Interviewer: The target is a Nudix hydrolase domain-containing protein from Rhodospirillaceae: MFEKNKALLQVAAIPFKYENDCLKILLLTTRKKRKWIVPKGWPVDGLSFNESAKKEAMEEAGVSGSISKAPIGDFIHNKTISRGQKTPCKVITYSLLVTDQLLDWDERKERSRRWCSISEAAERVSNQGLSKMLRIISDDPSILSRLTEK

The starting minibinder is: MSIDELLEEMFKKLEEILKKAKTPEELIDEMIDTIIHYFVQGPREFYEKFKKFGKKKIDEKEKLDDSKDPLDKVYIIVLKQFIKNVLNDR

A model of the two together, with the target as the first chain:
Amino acid sequence: MFEKNKALLQVAAIPFKYENDCLKILLLTTRKKRKWIVPKGWPVDGLSFNESAKKEAMEEAGVSGSISKAPIGDFIHNKTISRGQKTPCKVITYSLLVTDQLLDWDERKERSRRWCSISEAAERVSNQGLSKMLRIISDDPSILSRLTEK
Amino acid sequence: MSIDELLEEMFKKLEEILKKAKTPEELIDEMIDTIIHYFVQGPREFYEKFKKFGKKKIDEKEKLDDSKDPLDKVYIIVLKQFIKNVLNDR
Repeated sequence: MFEKNKALLQVAAIPFKYENDCLKILLLTTRKKRKWIVPKGWPVDGLSFNESAKKEAMEEAGVSGSISKAPIGDFIHNKTISRGQKTPCKVITYSLLVTDQLLDWDERKERSRRWCSISEAAERVSNQGLSKMLRIISDDPSILSRLTEK
Repeated sequence: MSIDELLEEMFKKLEEILKKAKTPEELIDEMIDTIIHYFVQGPREFYEKFKKFGKKKIDEKEKLDDSKDPLDKVYIIVLKQFIKNVLNDR
């Protein structure tokens, strides 16, 4: 079911870093409507969910680092399918401690990226479930780091 | 509360979700939310013990289940997919 019906399940990464002792997360825009989101995509056959999310972060936002071993949250994204119909898709979300950021990456010309405080990010994203997750993380920022590989 | 007690508590909630669910989508959604809540709120090593404990629960359920209820199959699939993804080596 998970593997055969990819419309029900996606993965995401919340890229984060410490800048001057301040925690920042990376947002990027969607291609068409330019709305703020995090790197997100379908699970890749042959990869674990966290490695799939890490791959999306590199392709969409040009960042790499240490991905968390377990999910840090989930949210619903209503994906538009044919004829304008929408179906809910569960997005299993991991954290990515960024150690490298590229200036030139696969989707650079199609997307903007922005490092934000957690609270700013929660206000900027259009998805209500993602906003709620970010507010929970803002209340307990250790959620981002405690499940990353040491 | 110990990790073993948290695991027992979580699986009790998962069984309640299975009993109340009316559709596969409802079951999948509620199970994922519940499991991730425990990963986030629990001790750092919760996910490691989840693998072994979850395999035991899968074995028990497959042993007793004759596959008449489609939701029981979905329940097992969700557990297997979580274990597979947490193990990262499959």

All structures and binding outcomes here are computed, and none is measured.

The first trial is p.Asn85Asp, in the binder's fourth helix, where the asparagine rests against target Phe49. Is predicted binding better, worse or the same?

Designer: Better. Aspartate keeps that contact and adds a backbone-to-backbone hydrogen bond with Phe49, though binder Arg44 and Asn88 lose hydrogen bonds to target Thr148 and Ser48. The new bond involves no side chain, so the benefit may come from how the helix end sits. This variant becomes the template, the best design so far, on which the next substitution is made.

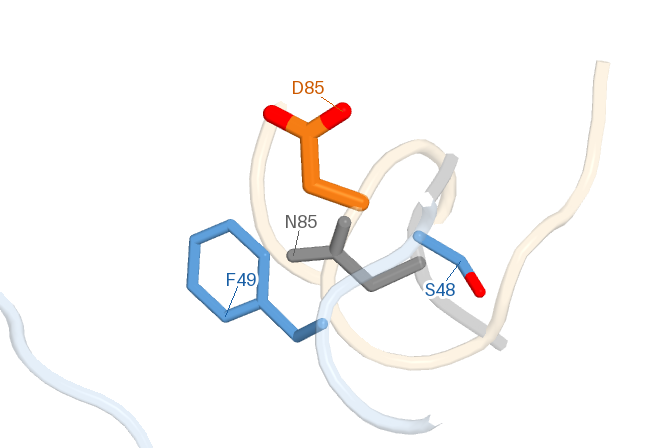
The p.Asn85Asp site, with the old side chain gray, the new one orange, and target Ser48 and Phe49 blue. These views use one predicted model apiece and draw its polar contacts as dashes; the text goes by what most predictions agree on, which may be fewer bonds.

Interviewer: Next door, binder Val86 nestles against target Phe49, Pro71 and Ile92, with a backbone hydrogen bond to Tyr94. What is the predicted effect of p.Val86Leu?

Designer: Decline. Leucine keeps all those partners, so the contacts don't explain it. Perhaps the longer side chain fits less comfortably in a space that suits valine. Val86 stays.

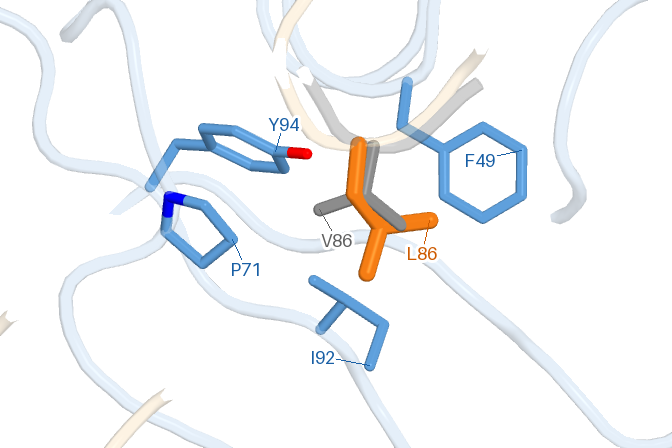
The p.Val86Leu site with target Phe49, Pro71, Ile92 and Tyr94.

Interviewer: In the binder's second helix, Asp29 forms a salt bridge with target Lys90. Is p.Asp29Asn bad news for modelled binding?

Designer: No, it's good news, and it carries forward. Asparagine still lies against Lys90, though both this salt bridge and the one from binder Asp33 disappear. Binder Pro24 now meets target Asn5, and binder Glu25 meets target Lys6 and Ala7. A neutral residue of similar size may let the helix settle against the target's N-terminal stretch.

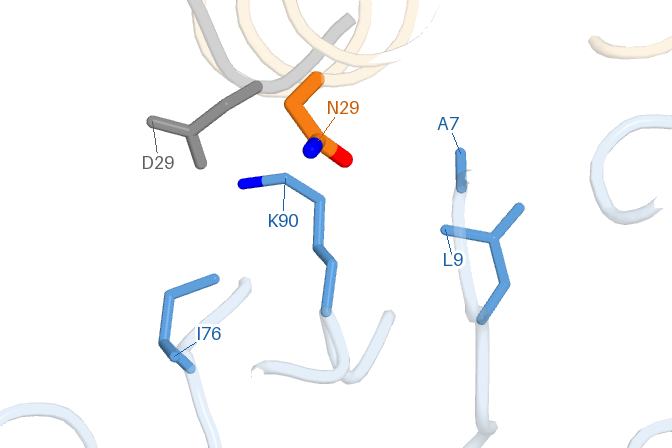
The p.Asp29Asn site with target Ala7, Leu9, Ile76 and Lys90.

Interviewer: Then p.Asn29Gln lengthens that same residue beside target Lys90. How does the prediction compare with the template?

Designer: It's worse. Glutamine still touches Lys90, and the salt bridge from binder Asp33 returns, but binder Glu25 and Ile28 lose contacts around target Ala7. Both side chains are neutral amides, so the extra length is the likely problem. Asn29 remains.

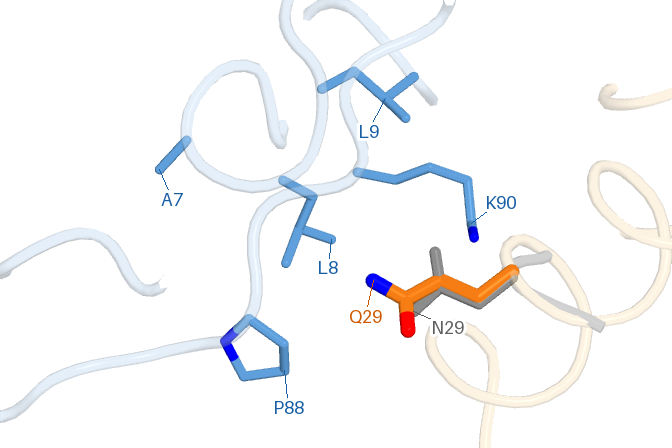
The p.Asn29Gln site with target Ala7, Leu8, Leu9, Pro88 and Lys90.

Interviewer: Tyr47, in the binder's third helix, lies across target Lys69, Ala70 and Leu147. What verdict describes the computed result of p.Tyr47Met?

Designer: Decline. Methionine reaches Ala70 and Leu147 but loses Lys69. A flexible hydrophobic chain probably covers this patch less well than a broad aromatic ring, and the template keeps tyrosine.

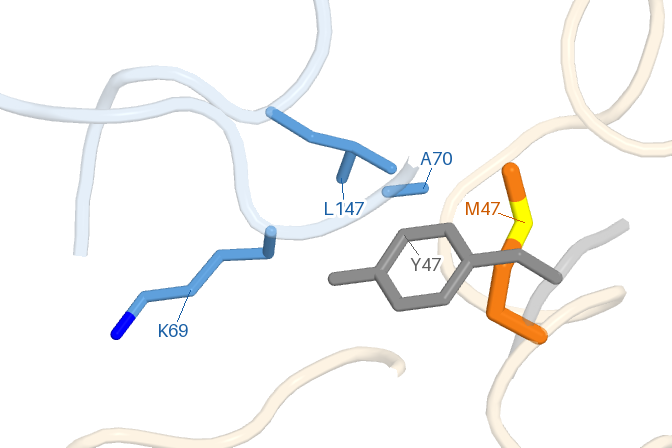
The p.Tyr47Met site with target Lys69, Ala70 and Leu147.

Interviewer: Binder Arg44 sits in a loop and leans on target Arg146. Is p.Arg44Trp expected to hurt binding?

Designer: Yes, badly. Tryptophan only grazes target Lys69, Arg146 and Leu147, and binder Pro24 and Glu25 lose their contacts near the target's N-terminus. The rigid ring seems unable to follow the surface as a flexible arginine can, despite its bulk. Arg44 stays.

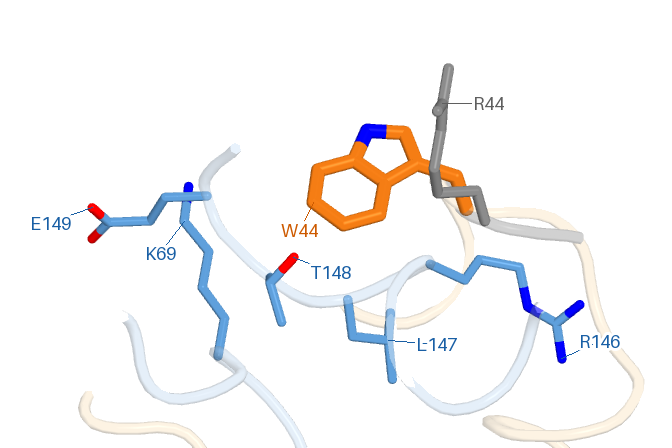
The p.Arg44Trp site with target Lys69, Arg146, Leu147, Thr148 and Glu149.

Interviewer: At the end of the binder's fourth helix, Leu87 touches target Ala70. Is p.Leu87Ser predicted to be better, worse or the same?

Designer: Far worse. Serine makes no lasting contact with the target. Binder Val40 also loses target Ile143, and binder Tyr47 loses target Ala70. A small polar residue may remove hydrophobic support for the surrounding interface. Leucine is retained.

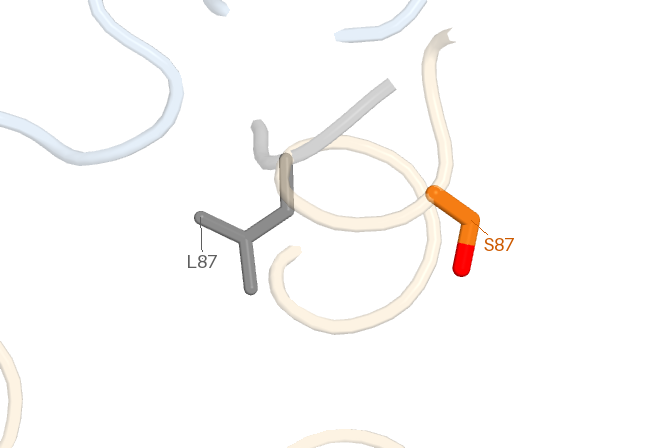
The p.Leu87Ser site, with the old binder laid onto the new pose and no target residue close enough to draw.

Interviewer: Earlier in that helix, binder Val74 just brushes target Asn5. What is the modelled effect of p.Val74Leu, in brief?

Designer: Essentially none. Leucine makes fuller contact with Asn5, but laying a hydrocarbon against a polar residue probably gains little. The template keeps Val74.

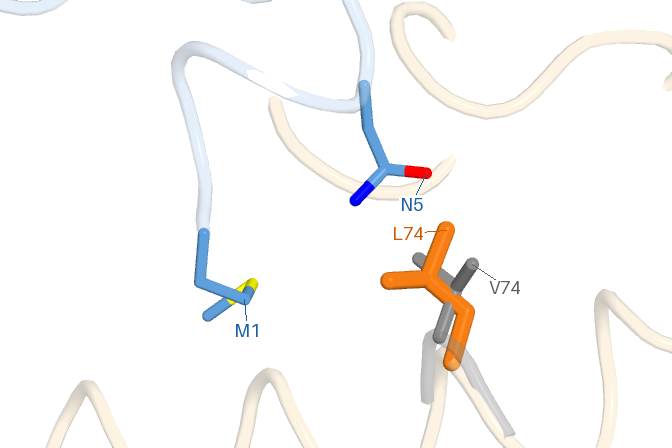
The p.Val74Leu site with target Met1 and Asn5.

Interviewer: Glu25, at the start of the binder's second helix, touches target Lys6 and Ala7. Is p.Glu25His bad news in the prediction?

Designer: Neither good nor bad. Histidine meets target Leu8 instead, while neighbouring binder residues lose contacts with target Asn5, Ala7 and Leu9. This edge appears to accept different arrangements, which cautions against leaning heavily on it to explain other outcomes. Glu25 stays.

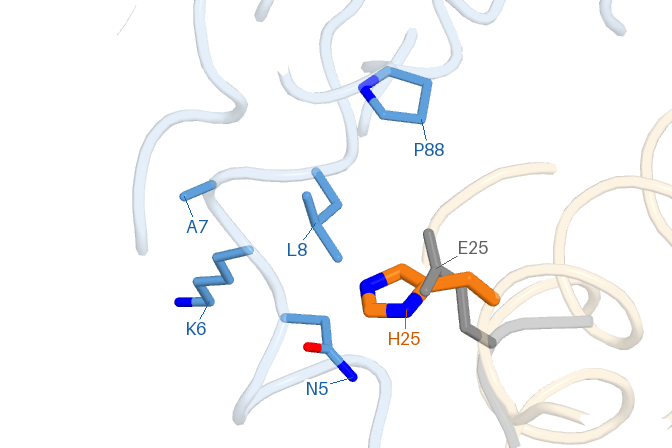
The p.Glu25His site with target Asn5, Lys6, Ala7, Leu8 and Pro88.

Interviewer: Further along that helix, binder Ile32 fits against target Leu9, Lys90 and Ile92. Where does p.Ile32Leu leave predicted binding relative to the template?

Designer: Worse off. Leucine keeps Leu9 and Lys90 but loses Ile92. The two side chains are isomers, so shape is the likely cause: isoleucine branches nearer the backbone and may fill this spot more closely. Ile32 is kept.

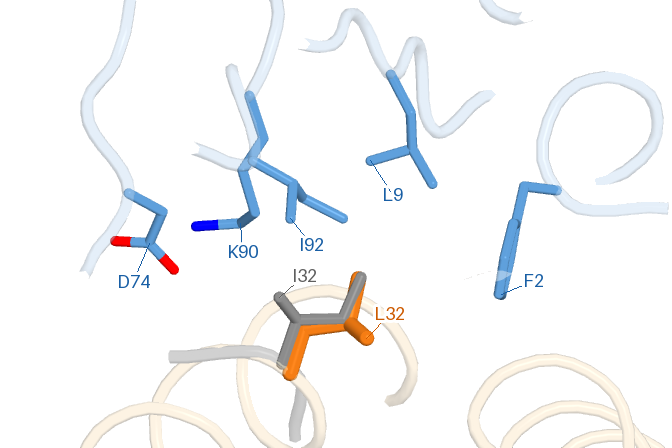
The p.Ile32Leu site with target Phe2, Leu9, Asp74, Lys90 and Ile92.

Interviewer: The reverse swap, p.Leu87Ile, changes the binder leucine beside target Ala70. How would you sum up the computed consequence?

Designer: No real change, so Leu87 stays. Isoleucine only skims target Lys69, which suggests that the Ala70 contact itself is dispensable. Taken with serine's result, this points to a need for hydrophobic bulk, perhaps to support the binder's own packing.

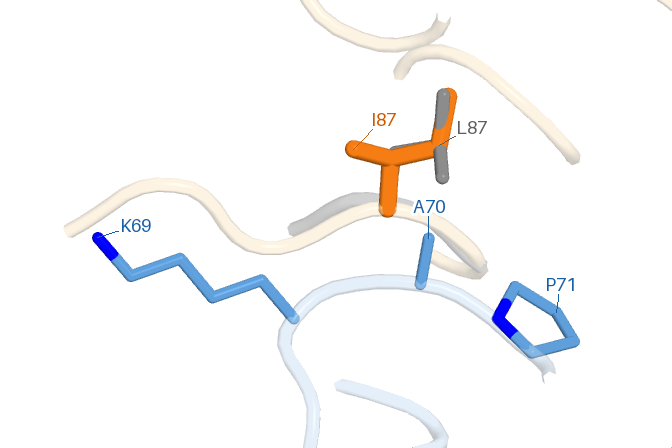
The p.Leu87Ile site with target Lys69, Ala70 and Pro71.

Interviewer: Phe39, in the binder's second helix, covers target Ala70 and Pro71. Does p.Phe39Val harm predicted binding?

Designer: Yes, severely. Valine holds only Pro71, and the binder shifts on the target, rearranging contacts as far away as its own Glu25. Aromatic rings often sit well against proline, and valine is probably too short to brace the same pose. Phe39 remains.

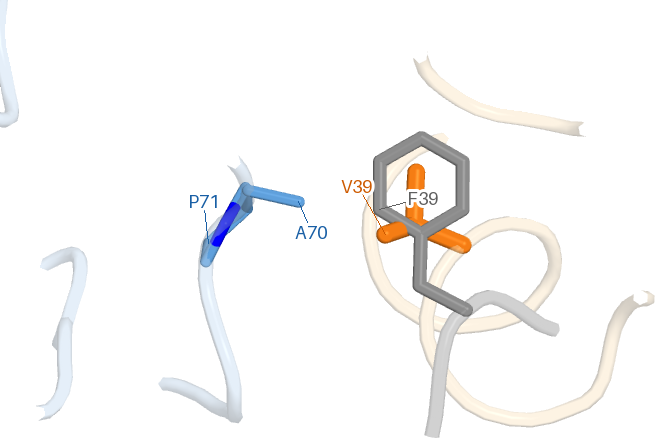
The p.Phe39Val site with target Ala70 and Pro71.

Interviewer: Back at binder Tyr47, over target Lys69, Ala70 and Leu147, is p.Tyr47Asn modelled as better, worse or the same?

Designer: Far worse. Asparagine hardly reaches Ala70 and Leu147. Methionine preserves more contact and costs less, so this patch seems to reward both size and nonpolar surface. Tyrosine stays in the template.

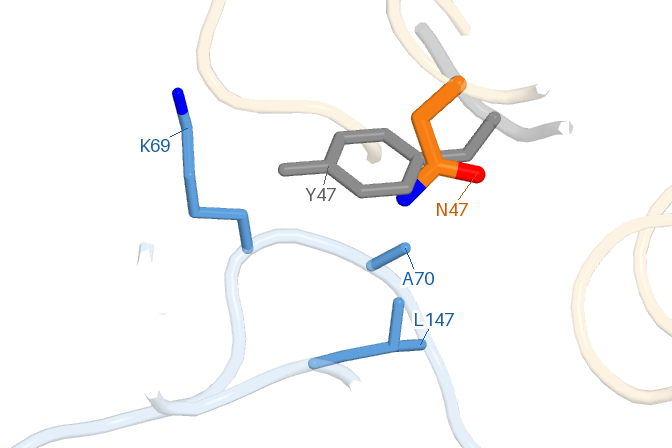
The p.Tyr47Asn site with target Lys69, Ala70 and Leu147.

Interviewer: Asp33, in the binder's second helix, lies close to target Asp74. Give me a verdict on the predicted effect of p.Asp33Ser.

Designer: Improvement. Serine forms hydrogen bonds with target Asp74 and Lys90. The aspartate faces a like charge and has no salt bridge to Lys90 in the template, so the substitution plausibly replaces repulsion with a hydroxyl that can partner both an acid and a base. Ser33 joins Asn29 and Asp85 in the template.

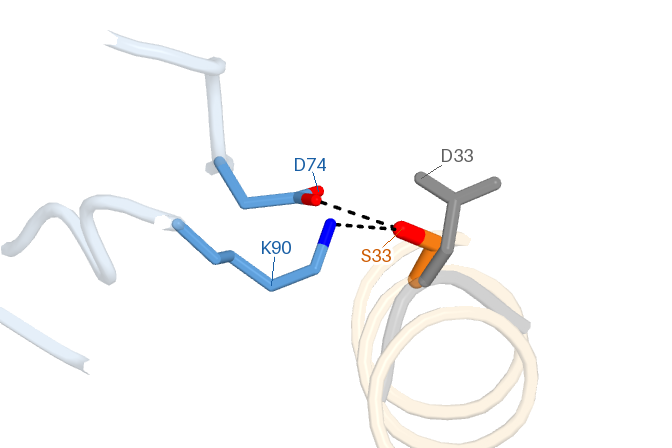
The p.Asp33Ser site with target Asp74 and Lys90.

Interviewer: One helical turn on, binder Ile36 presses against target Pro71, Gly73 and Asp74. Is p.Ile36Thr bad news for computed binding?

Designer: Yes, very bad. Threonine retains only Gly73. Glycine has no side chain, leaving room that a bulky hydrophobic residue can fill, and the smaller, more polar threonine probably covers too little of it. Ile36 stays.

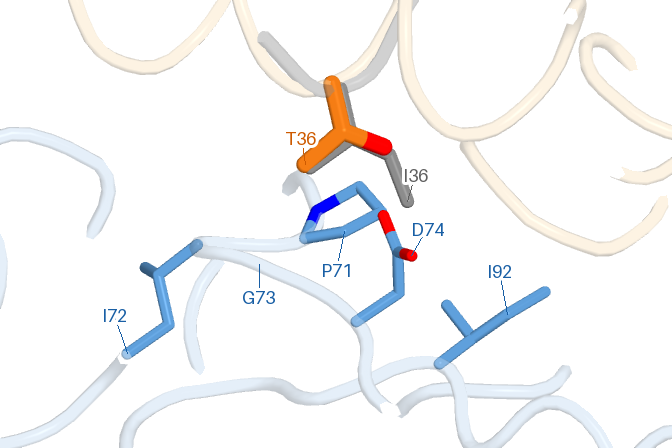
The p.Ile36Thr site with target Pro71, Ile72, Gly73, Asp74 and Ile92.

Interviewer: Asp89, in the binder's tail, has no persistent target contact. How does p.Asp89Ser compare with the template in the prediction?

Designer: It's worse, and Asp89 is kept. Serine finds no steady partner either, while binder Asn88 leaves target Ser48 and makes a backbone-to-backbone hydrogen bond with target Lys69. The tail may be rearranging, but the contacts give no clear explanation.

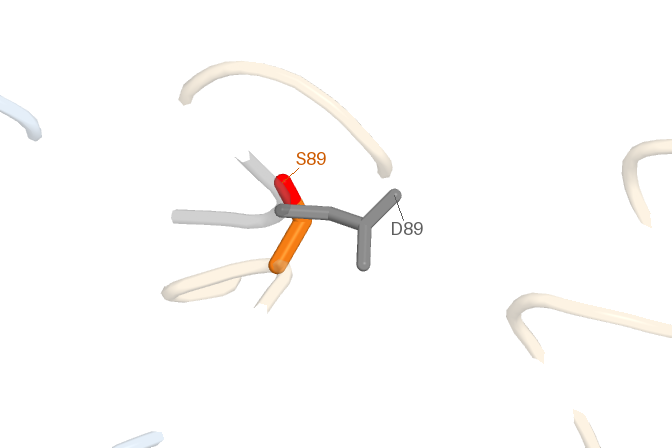
The p.Asp89Ser site, with no target residue near enough to draw.

Interviewer: Leu18, in the binder's first helix, also lacks a regular partner on the target. Briefly, what is the expected effect of p.Leu18Arg?

Designer: None to speak of. Arginine doesn't engage the target either, which probably explains why so large a chemical change matters so little. The template keeps Leu18.

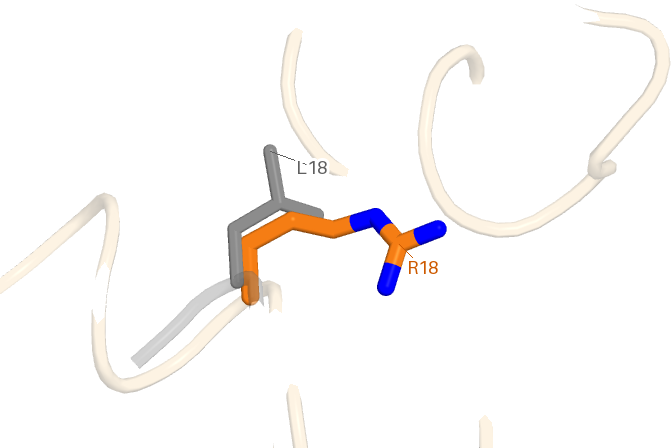
The p.Leu18Arg site, with no target residue within drawing range.

Interviewer: Val40, in the binder's second helix, sits against target Ile72 and Ile143, with a backbone hydrogen bond to Arg146. Is p.Val40Ala a setback for modelled binding?

Designer: Yes. Alanine keeps the backbone bond but loses both isoleucines. Valine's methyl groups seem to supply hydrophobic contact that the hydrogen bond cannot replace, so Val40 stays.

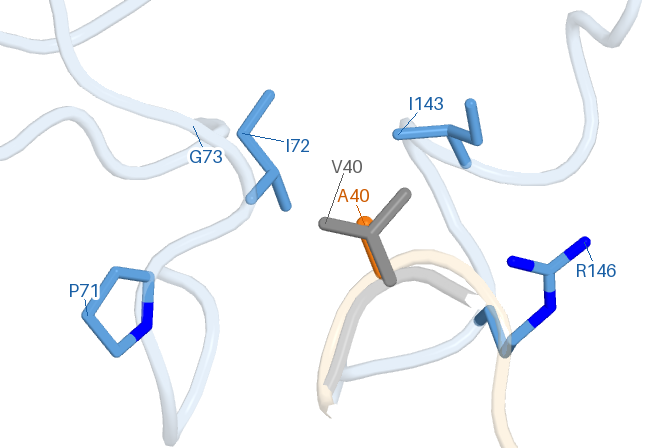
The p.Val40Ala site with target Pro71, Ile72, Gly73, Ile143 and Arg146.

Interviewer: And p.Phe39His, changing the binder ring that covers target Ala70 and Pro71: is the prediction better, worse or the same?

Designer: Worse. Histidine loses Pro71 and makes only glancing contact with target Ala70 and Leu147. It costs less than valine does, so a flat ring may help, but the larger, nonpolar phenylalanine appears to suit this surface better than either. It is retained.

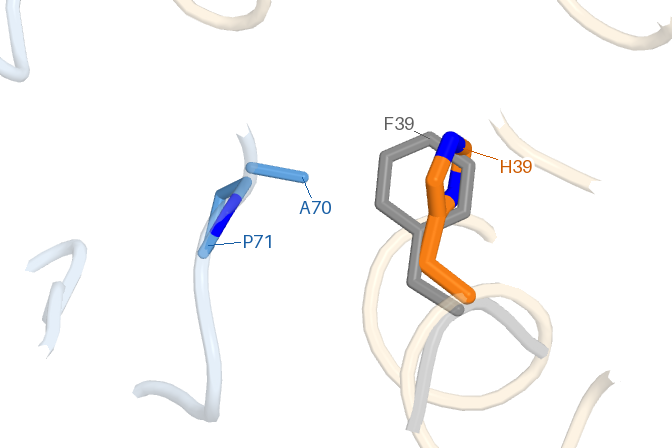
The p.Phe39His site with target Ala70 and Pro71.

Interviewer: Which design comes out best overall?

Designer: The one carrying p.Asp29Asn, p.Asp33Ser and p.Asn85Asp. It is predicted to bind far better than the starting design, and its interface is modelled with confidence.

Its sequence is: MSIDELLEEMFKKLEEILKKAKTPEELINEMISTIIHYFVQGPREFYEKFKKFGKKKIDEKEKLDDSKDPLDKVYIIVLKQFIKDVLNDR

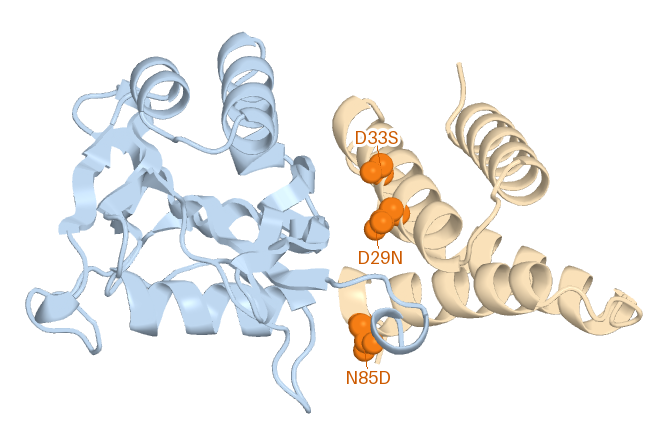
The whole final complex, with the target pale blue, the binder pale orange, and the side chains that differ from the start as orange spheres.

Interviewer: What does this target want from a binder?

Designer: The predictions favor a closely fitted hydrophobic face along target Lys69 to Asp74 and the nearby Ile92, Ile143 and Leu147. On the binder, that means isoleucine at 32 and 36, valine at 40 and 86, and large aromatic rings at 39 and 47. Position 87 takes leucine or isoleucine, and loop position 44 does much better with arginine than with tryptophan.

Facing target Asp74 and Lys90, they favor short, neutral, polar side chains, namely binder Asn29 and Ser33, over the aspartates that a lysine might seem to invite. Beside target Phe49, they favor binder Asp85, with its backbone hydrogen bond. Binder positions 18, 25 and 74 tolerate the substitutions tried without gaining from them.

They argue against shrinking the hydrophobic anchors or making them polar, lengthening binder residues 29 or 86, and changing the branching at 32. They also favor keeping binder Asp89, so a residue without steady target contact should not be assumed free to change.